The target was the phage major tail protein, TP901-1 family, from Ruminococcus, or possibly one domain of it.

Target sequence: MGKLVKRSQRRAYYGVPAAESGTTTYTRMTKFTSLSKSKNPKTYSRQYVDEDAAIEDVVGYAESISYAFDEEVGNTVHADIANIADEEQLGEDAVREIIVVFLDQEGETSGSKRAVKRSYAVIPNGEGDKVEAYTRAGDFKCRGPQVFGEVTSTDDWKTVTFTADT

Starting nanobody: AVQLQASGGGFVQPGGSLRLSCAASGFYPLYWVMGWFRQAPGKEREFVSWIVGPLGSTYYEDSVKGRFTISRDNSKNTVYLQMNSLRAEDTATYYCAADFRIDSDDDDYDYWGQGTQVTVSS

Predicted complex (target, then binder):
Amino acid sequence: MGKLVKRSQRRAYYGVPAAESGTTTYTRMTKFTSLSKSKNPKTYSRQYVDEDAAIEDVVGYAESISYAFDEEVGNTVHADIANIADEEQLGEDAVREIIVVFLDQEGETSGSKRAVKRSYAVIPNGEGDKVEAYTRAGDFKCRGPQVFGEVTSTDDWKTVTFTADT
Amino acid sequence: AVQLQASGGGFVQPGGSLRLSCAASGFYPLYWVMGWFRQAPGKEREFVSWIVGPLGSTYYEDSVKGRFTISRDNSKNTVYLQMNSLRAEDTATYYCAADFRIDSDDDDYDYWGQGTQVTVSS
């Protein structure tokens, strides 16, 4: 086992749309068993130019985040993802925002943290998971550029408010 | 599968310089965090430096601050460690490692490369 190593601390937040208003609440992504950039080597698209990568090459890259969770009652993030899968939502109806907050990186506003927001298509792919437990899995496929900014919270970091850099 | 290849080690006199490279293959180029670590014979592996992929922010262990510089070339999916003003105590096997998780609850890294030897001696 490797000893403790120093690295940056990150928290992920998911944009849960309100049922009636279209207002998005960015809620901490808790109780996931996997949340990492997907191992999808050599999958690429020449239609993408990722602004944050600042890469112009012969071969484009498509960011994907692999997710998995055991569905938890009362977890609004889990419920929204499950609803996308169960209702077979497609196109813009299956696009959500994810904010990655860097807790060790202070923003310009007092008490704020640096963050990166990006839109993703939610692509469920949880085969056979309904037999024993409500295990959900799939990918978030990028649908736009990274937006840099900062976040604040008034509820002990359960939700965040994002402000983009100008 | 993701593989990390560290290279650029060698022999150098005190006060000299070396540049280490860590090339990632089998994965798209943007990691959330990549770091350099080192281990001298009979000692525990210790942290040297890390870089945050999206932000480009860097951090250095106190003993190398001002002498070592971490940088990257995303077009080559490679991270570098420029080591200047090398001292005998910098002698170690140097490892690179990367983490692709977007929410981190632990202090370990997902992927580790093979080491490259750096020897600083008169």

All structures and outcomes here were computed, and none rests on a binding measurement.

Mutating the binder's Trp32 to His, in CDR1 (numbered sequentially along the chain), left predicted binding about the same. Tryptophan had touched target Arg10, Lys37, Val100 and Phe102, whereas the smaller histidine kept only Lys37. The pose shifted, and new contacts, such as binder Val2 against target Lys39, may have compensated. The starting design remained the parent.

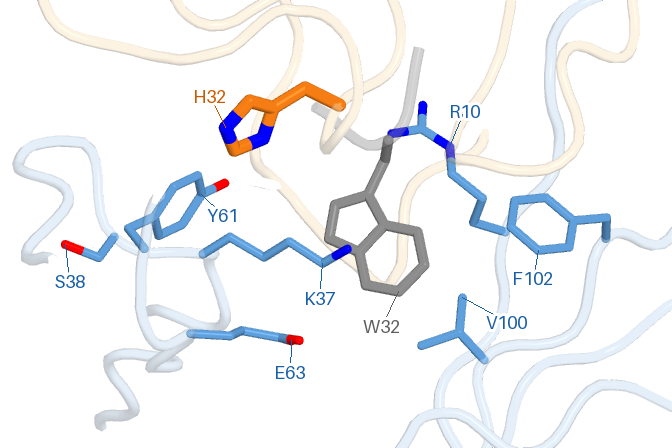
Trp32 to His is shown with the old side chain gray, the new one orange, and target residues, including Arg10, Lys37 and Phe102, blue. Each close-up shows one of several predicted models, with close polar atoms joined by dashes; the text follows the consensus of the predictions, so the two can differ.

A mutant combining Phe27 to Glu, Tyr28 to His and Ile102 to Tyr ranked far worse and could not be placed reliably. In CDR3, Ile102 had sat among target Ala12, Leu35, Ile65 and Val100. Tyrosine may be too large and polar for that hydrophobic pocket, though the CDR1 mutations could also be responsible.

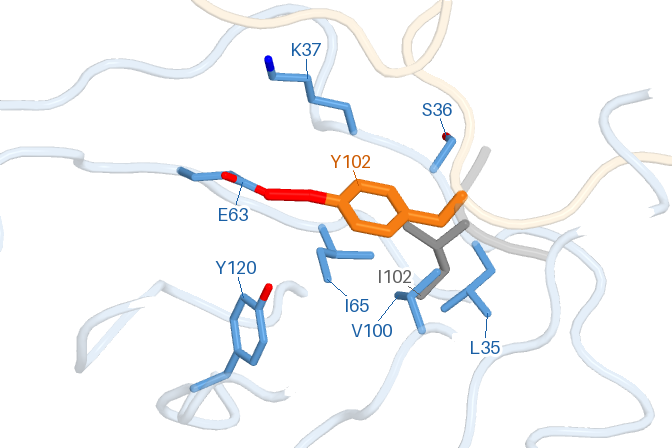
Ile102 to Tyr is shown with target Leu35, Ile65 and Val100.

Phe100 to Gly, in CDR3, made little difference in silico and was not kept. The ring's contact with target Lys37 disappeared, but the shifted pose preserved their backbone hydrogen bond and added one to target Ser36. The main chain seemed to matter more here than the ring.

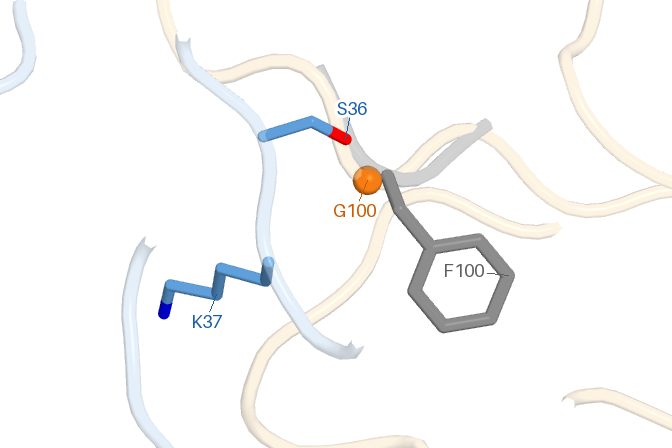
Phe100 to Gly is shown beside target Ser36 and Lys37.

Ile102 to Leu was expected to enhance affinity, and this mutant became the parent. Leucine retained the pocket contacts and the backbone hydrogen bond with target Leu35 while also reaching target Ser36. Moving the branch outward may have improved the fit without adding bulk or polarity.

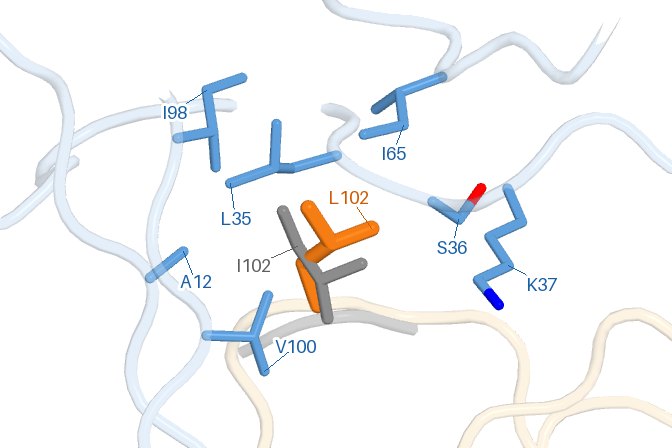
Ile102 to Leu is shown among target Ala12, Leu35, Ser36, Ile65 and Val100.

Predicted binding was much weaker with Tyr28 to Glu, Leu55 to Pro, Phe100 to Ser and Arg101 to Asn. No dependable pose emerged. Leu55, in CDR2, had rested against target Phe102, Gln105 and Phe148; proline might have shortened that reach or distorted the loop, but its effect was not isolated.

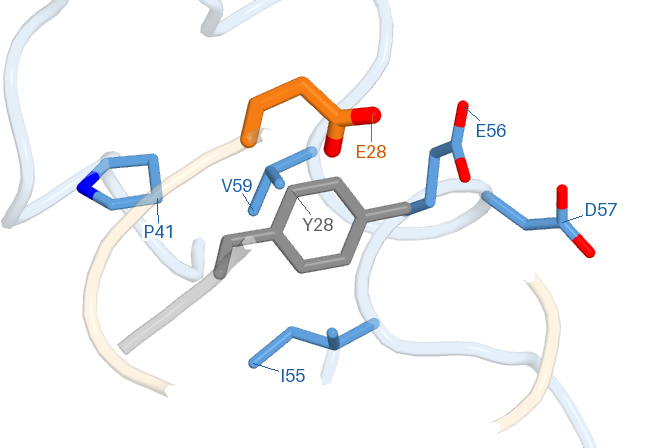
Tyr28 to Glu is overlaid on the parent's pose near target Glu56 and Asp57.

Together, Tyr59 to Ala, Arg101 to Lys, Asp105 to Glu and Tyr109 to Trp greatly underperformed in silico. Lys101 stayed near the like charge of target Arg7 but lost arginine's contact with target Ser36 and its backbone hydrogen bond to target Arg10. The pose moved, drawing binder Trp32 off target Arg10, Val100 and Phe102. Preserving charge was evidently not enough.

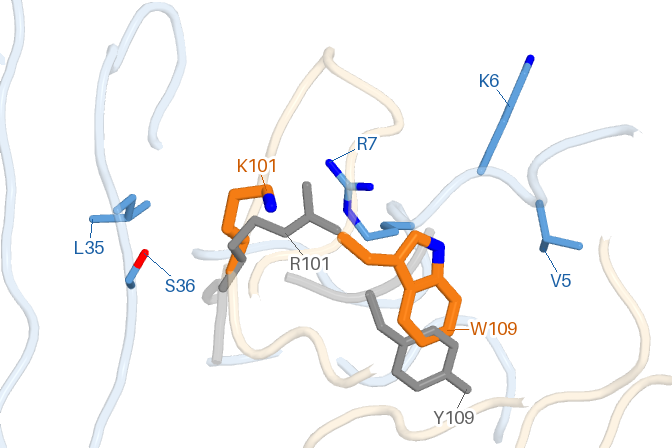
Arg101 to Lys and Tyr109 to Trp are shown with target Arg7 and Ser36.

The mutant carrying Tyr28 to Asp, Leu30 to Gln, Trp32 to Tyr and Asp108 to Glu ranked far below the parent. Tyr28 had lain against target Glu56, where an aspartate could be repelled. With the binder's placement uncertain, that explanation remained tentative.

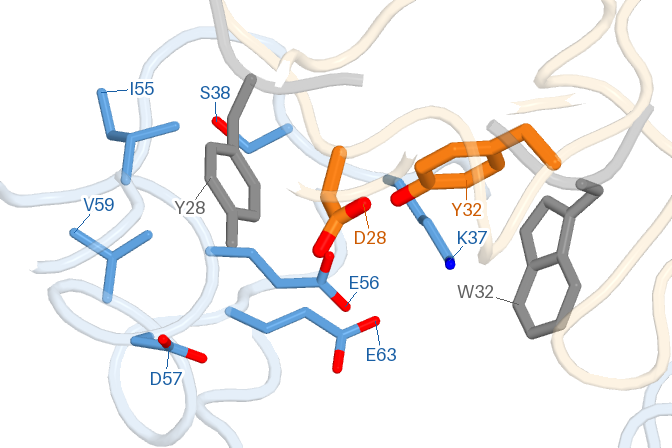
Trp32 to Tyr and Tyr28 to Asp are overlaid on the parent's pose near target Lys37 and Glu56.

Tyr28 to His, Phe100 to Tyr, Arg101 to Trp and Asp103 to Gln were jointly expected to reduce affinity sharply. The modelled complex was unreliable. In the parent, Asp103 had formed a salt bridge with target Arg28, which neutral glutamine could not reproduce, and the larger aromatics may have crowded CDR3.

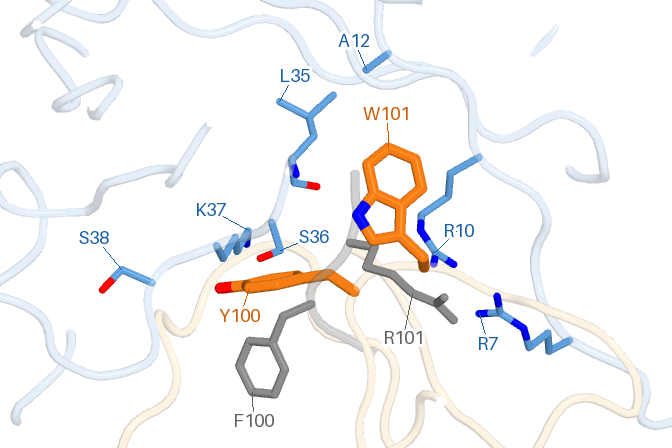
Arg101 to Trp and Phe100 to Tyr are overlaid on the parent's pose near target Arg10, Ser36 and Lys37.

Combining Tyr28 to His, Asp99 to Tyr, Leu102 to Trp and Asp103 to Gln made predicted binding far weaker, with no trustworthy pose. The mutant lacked the carboxylates at 99 and 103 that had paired with target Arg7, Arg10 and Arg28, and tryptophan probably overfilled the hydrophobic pocket.

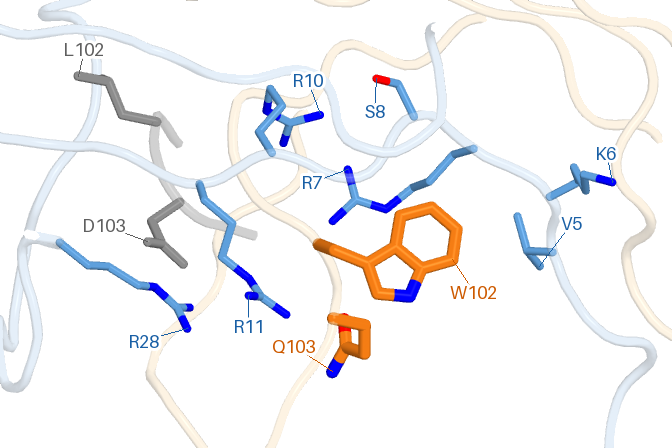
Leu102 to Trp and Asp103 to Gln are overlaid on the parent's pose with target Arg10, Arg11 and Arg28.

A mutant with Val33 to Ile, Val52 to Asn and Phe100 to Ser outperformed the parent in silico and replaced it. Ile33 still touched target Arg10, Asn52 still touched target Phe102, and Ser100 kept the backbone bond to target Lys37. The gain may have come from a shifted pose, in which binder Gly26 and Tyr31 hydrogen-bonded to the backbones of target Asn40 and Gly60, respectively. Binder Trp32 again left target Arg10, Val100 and Phe102, suggesting that those contacts were dispensable.

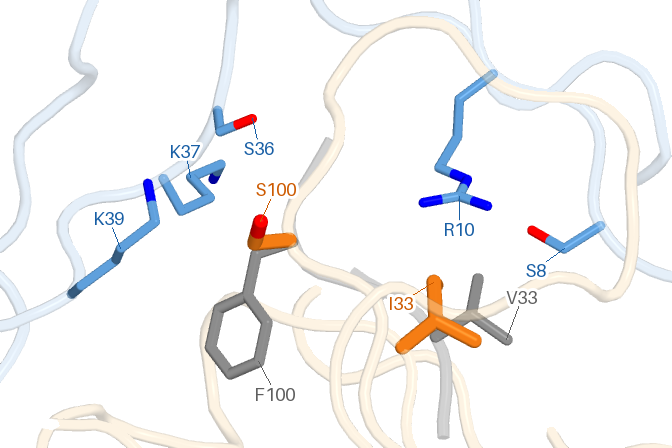
Phe100 to Ser and Val33 to Ile are shown with target Arg10 and Lys37.

Tyr28 to Asp, Pro54 to Thr, Arg101 to Gly and Asp107 to Gly together ranked far worse. Thr54 added a contact with target Phe148, but binder residue 28 traded target Val59 and Ala62 for Tyr61, and the recently gained CDR1 hydrogen bonds vanished. The glycines may also have loosened CDR3.

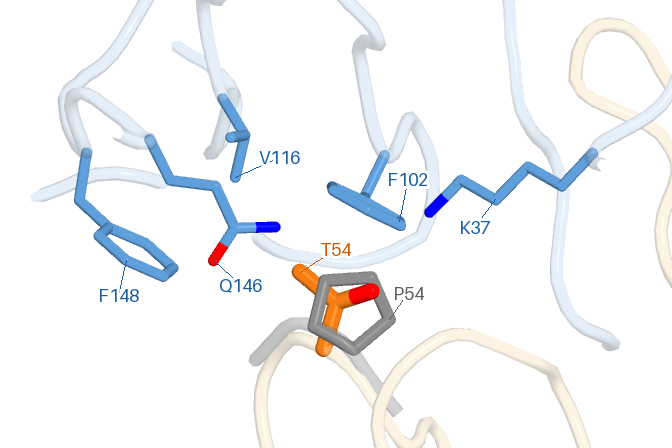
Pro54 to Thr is shown near target Phe102 and Phe148.

Predicted binding weakened greatly with Asp99 to Ser, Ser104 to Tyr, Asp105 to Glu and Tyr111 to Arg, all in CDR3. Ser99 offered target Arg10 a hydrogen bond in place of a salt bridge, and Glu105 lost aspartate's bridge to target Arg11 as the pose moved. A less acidic loop probably suited this basic surface poorly.

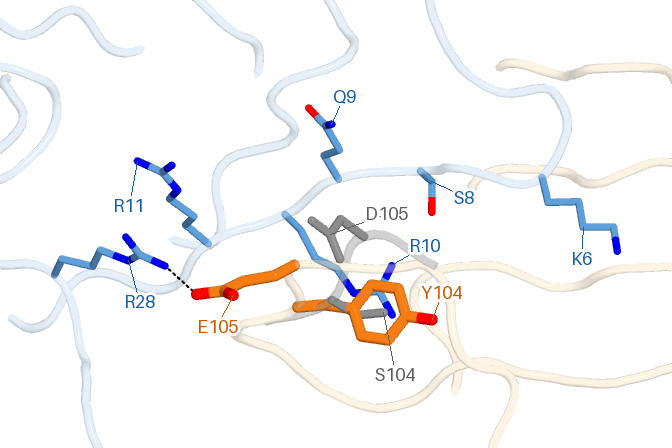
Ser104 to Tyr and Asp105 to Glu are shown with target Gln9, Arg10 and Arg11.

The mutant with Leu30 to Glu, Trp32 to Met, Leu102 to Ile and Asp108 to Leu ranked better and became the parent. Met32 kept tryptophan's contact with target Lys37, Ile102 held the pocket without target Ser36, and neither Glu30 nor Leu108 engaged the target consistently. Binder Asp103 gained a hydrogen bond to the backbone of target Ala12, while CDR1 lost contacts with target Val59 and Gly60. These changes did not clearly explain the improvement.

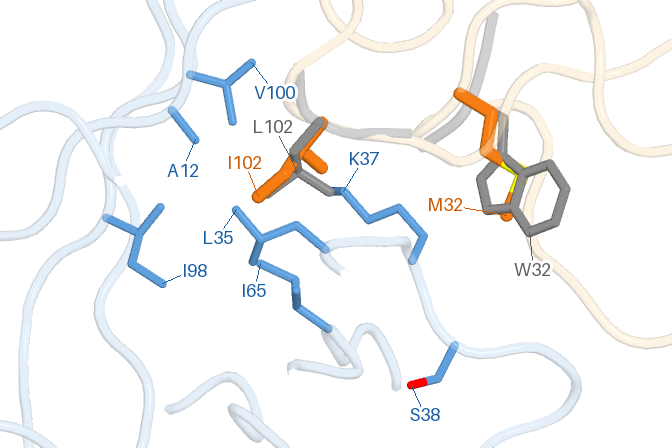
Leu102 to Ile and Trp32 to Met are shown with target Leu35, Lys37 and Ile65.

Arg101 to Thr, on its own, was expected to reduce affinity. Threonine kept the backbone bond to target Arg10, added another hydrogen bond to it and removed a nearby like charge, so the contacts did not account for the loss. Arginine may have supported the loop's shape better than a β-branched residue.

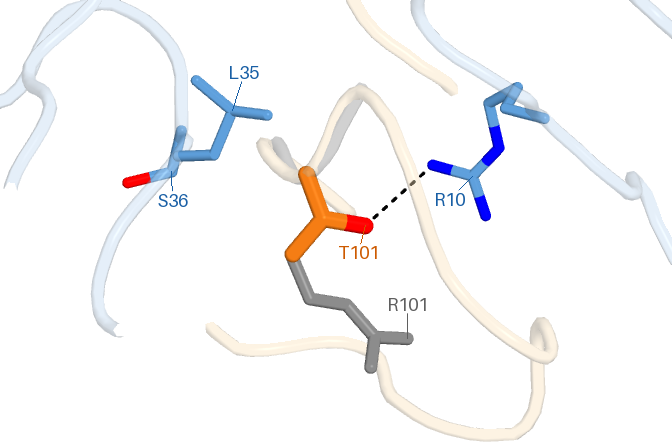
Arg101 to Thr is shown with target Arg10, Leu35 and Ser36.

Asp99 to Glu, Arg101 to Ile and Asp103 to Phe together underperformed in silico by a wide margin. In an altered pose, Glu99 paired with target Arg7 and Arg10, and Ile101 reached target Val100, Phe102 and Val116. Phe103 touched target Leu35 but gave up the salt bridge to target Arg28 and the hydrogen bond to target Ala12, losses that may have outweighed the gains.

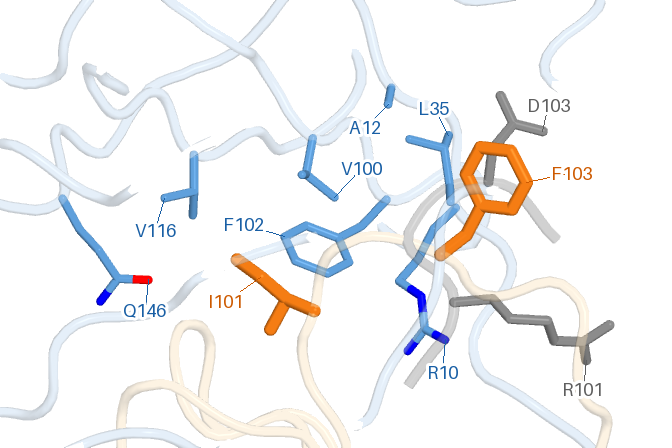
Asp103 to Phe and Arg101 to Ile are shown with target Arg10, Leu35 and Phe102.

With Ile33 to Ala, Ser100 to Pro and Ile102 to Leu, predicted binding was far weaker. Alanine only grazed target Ser8 and Arg10, where isoleucine had packed, and Leu102 missed target Ala12 in the shifted pose. Pro100 kept the bond to target Lys37 but may have strained the loop. Since leucine alone had helped earlier, the other mutations seemed likelier causes.

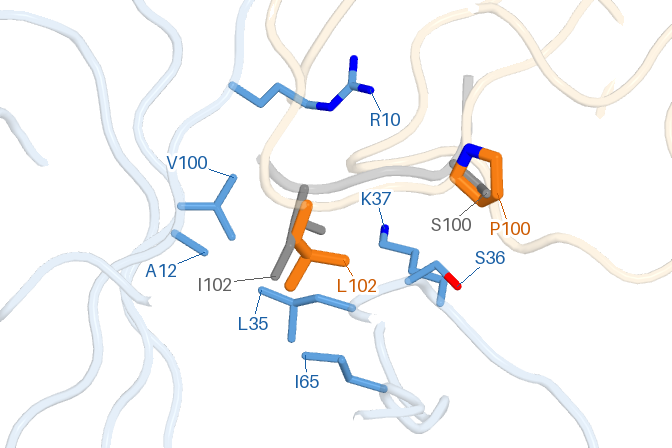
Ile102 to Leu and Ser100 to Pro are shown with target Leu35, Ser36 and Lys37.

The best design overall carried Leu30 to Glu, Trp32 to Met, Val33 to Ile, Val52 to Asn, Phe100 to Ser and Asp108 to Leu. It ranked far better than the start, and its interface was predicted with confidence.

Final sequence: AVQLQASGGGFVQPGGSLRLSCAASGFYPEYMIMGWFRQAPGKEREFVSWINGPLGSTYYEDSVKGRFTISRDNSKNTVYLQMNSLRAEDTATYYCAADSRIDSDDDLYDYWGQGTQVTVSS

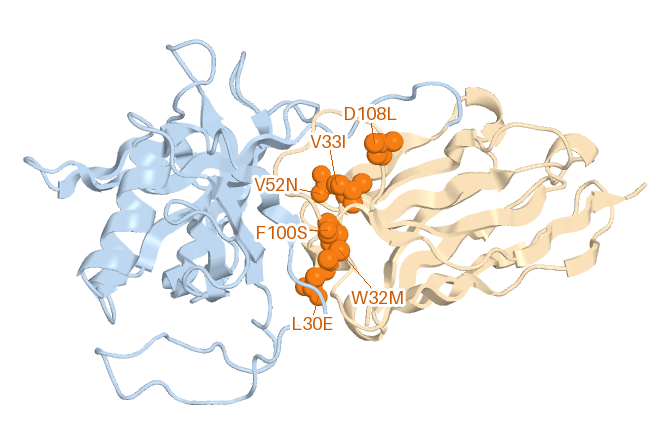
The final complex is shown with the target pale blue, the binder pale orange, and side chains that differ from the start as orange spheres.

The predictions favored a CDR3 whose backbone at 100, 102 and 104 paired with target Lys37, Leu35 and Arg10, respectively. They favored Ile or Leu at binder position 102 for the hydrophobic pocket, with Leu ahead in the only isolated comparison, and Arg at 101 despite the positive charge nearby. Aspartates at 99 and 103 appeared to suit target Arg10 and Arg28, though neither was mutated alone. Around this core, aliphatic binder residues supplied packing: Ile33 against target Ser8 and Arg10, and Leu55 against target Phe102 and Phe148. Binder positions 32 and 100 did not need aromatic rings.

The predictions argued against replacing the binder's Arg101. On the less direct evidence of combined mutations, they also disfavored aromatics at 102, loss of charge at 99 or 103, replacement of Tyr28, alanine at 33, and proline at 55 or 100.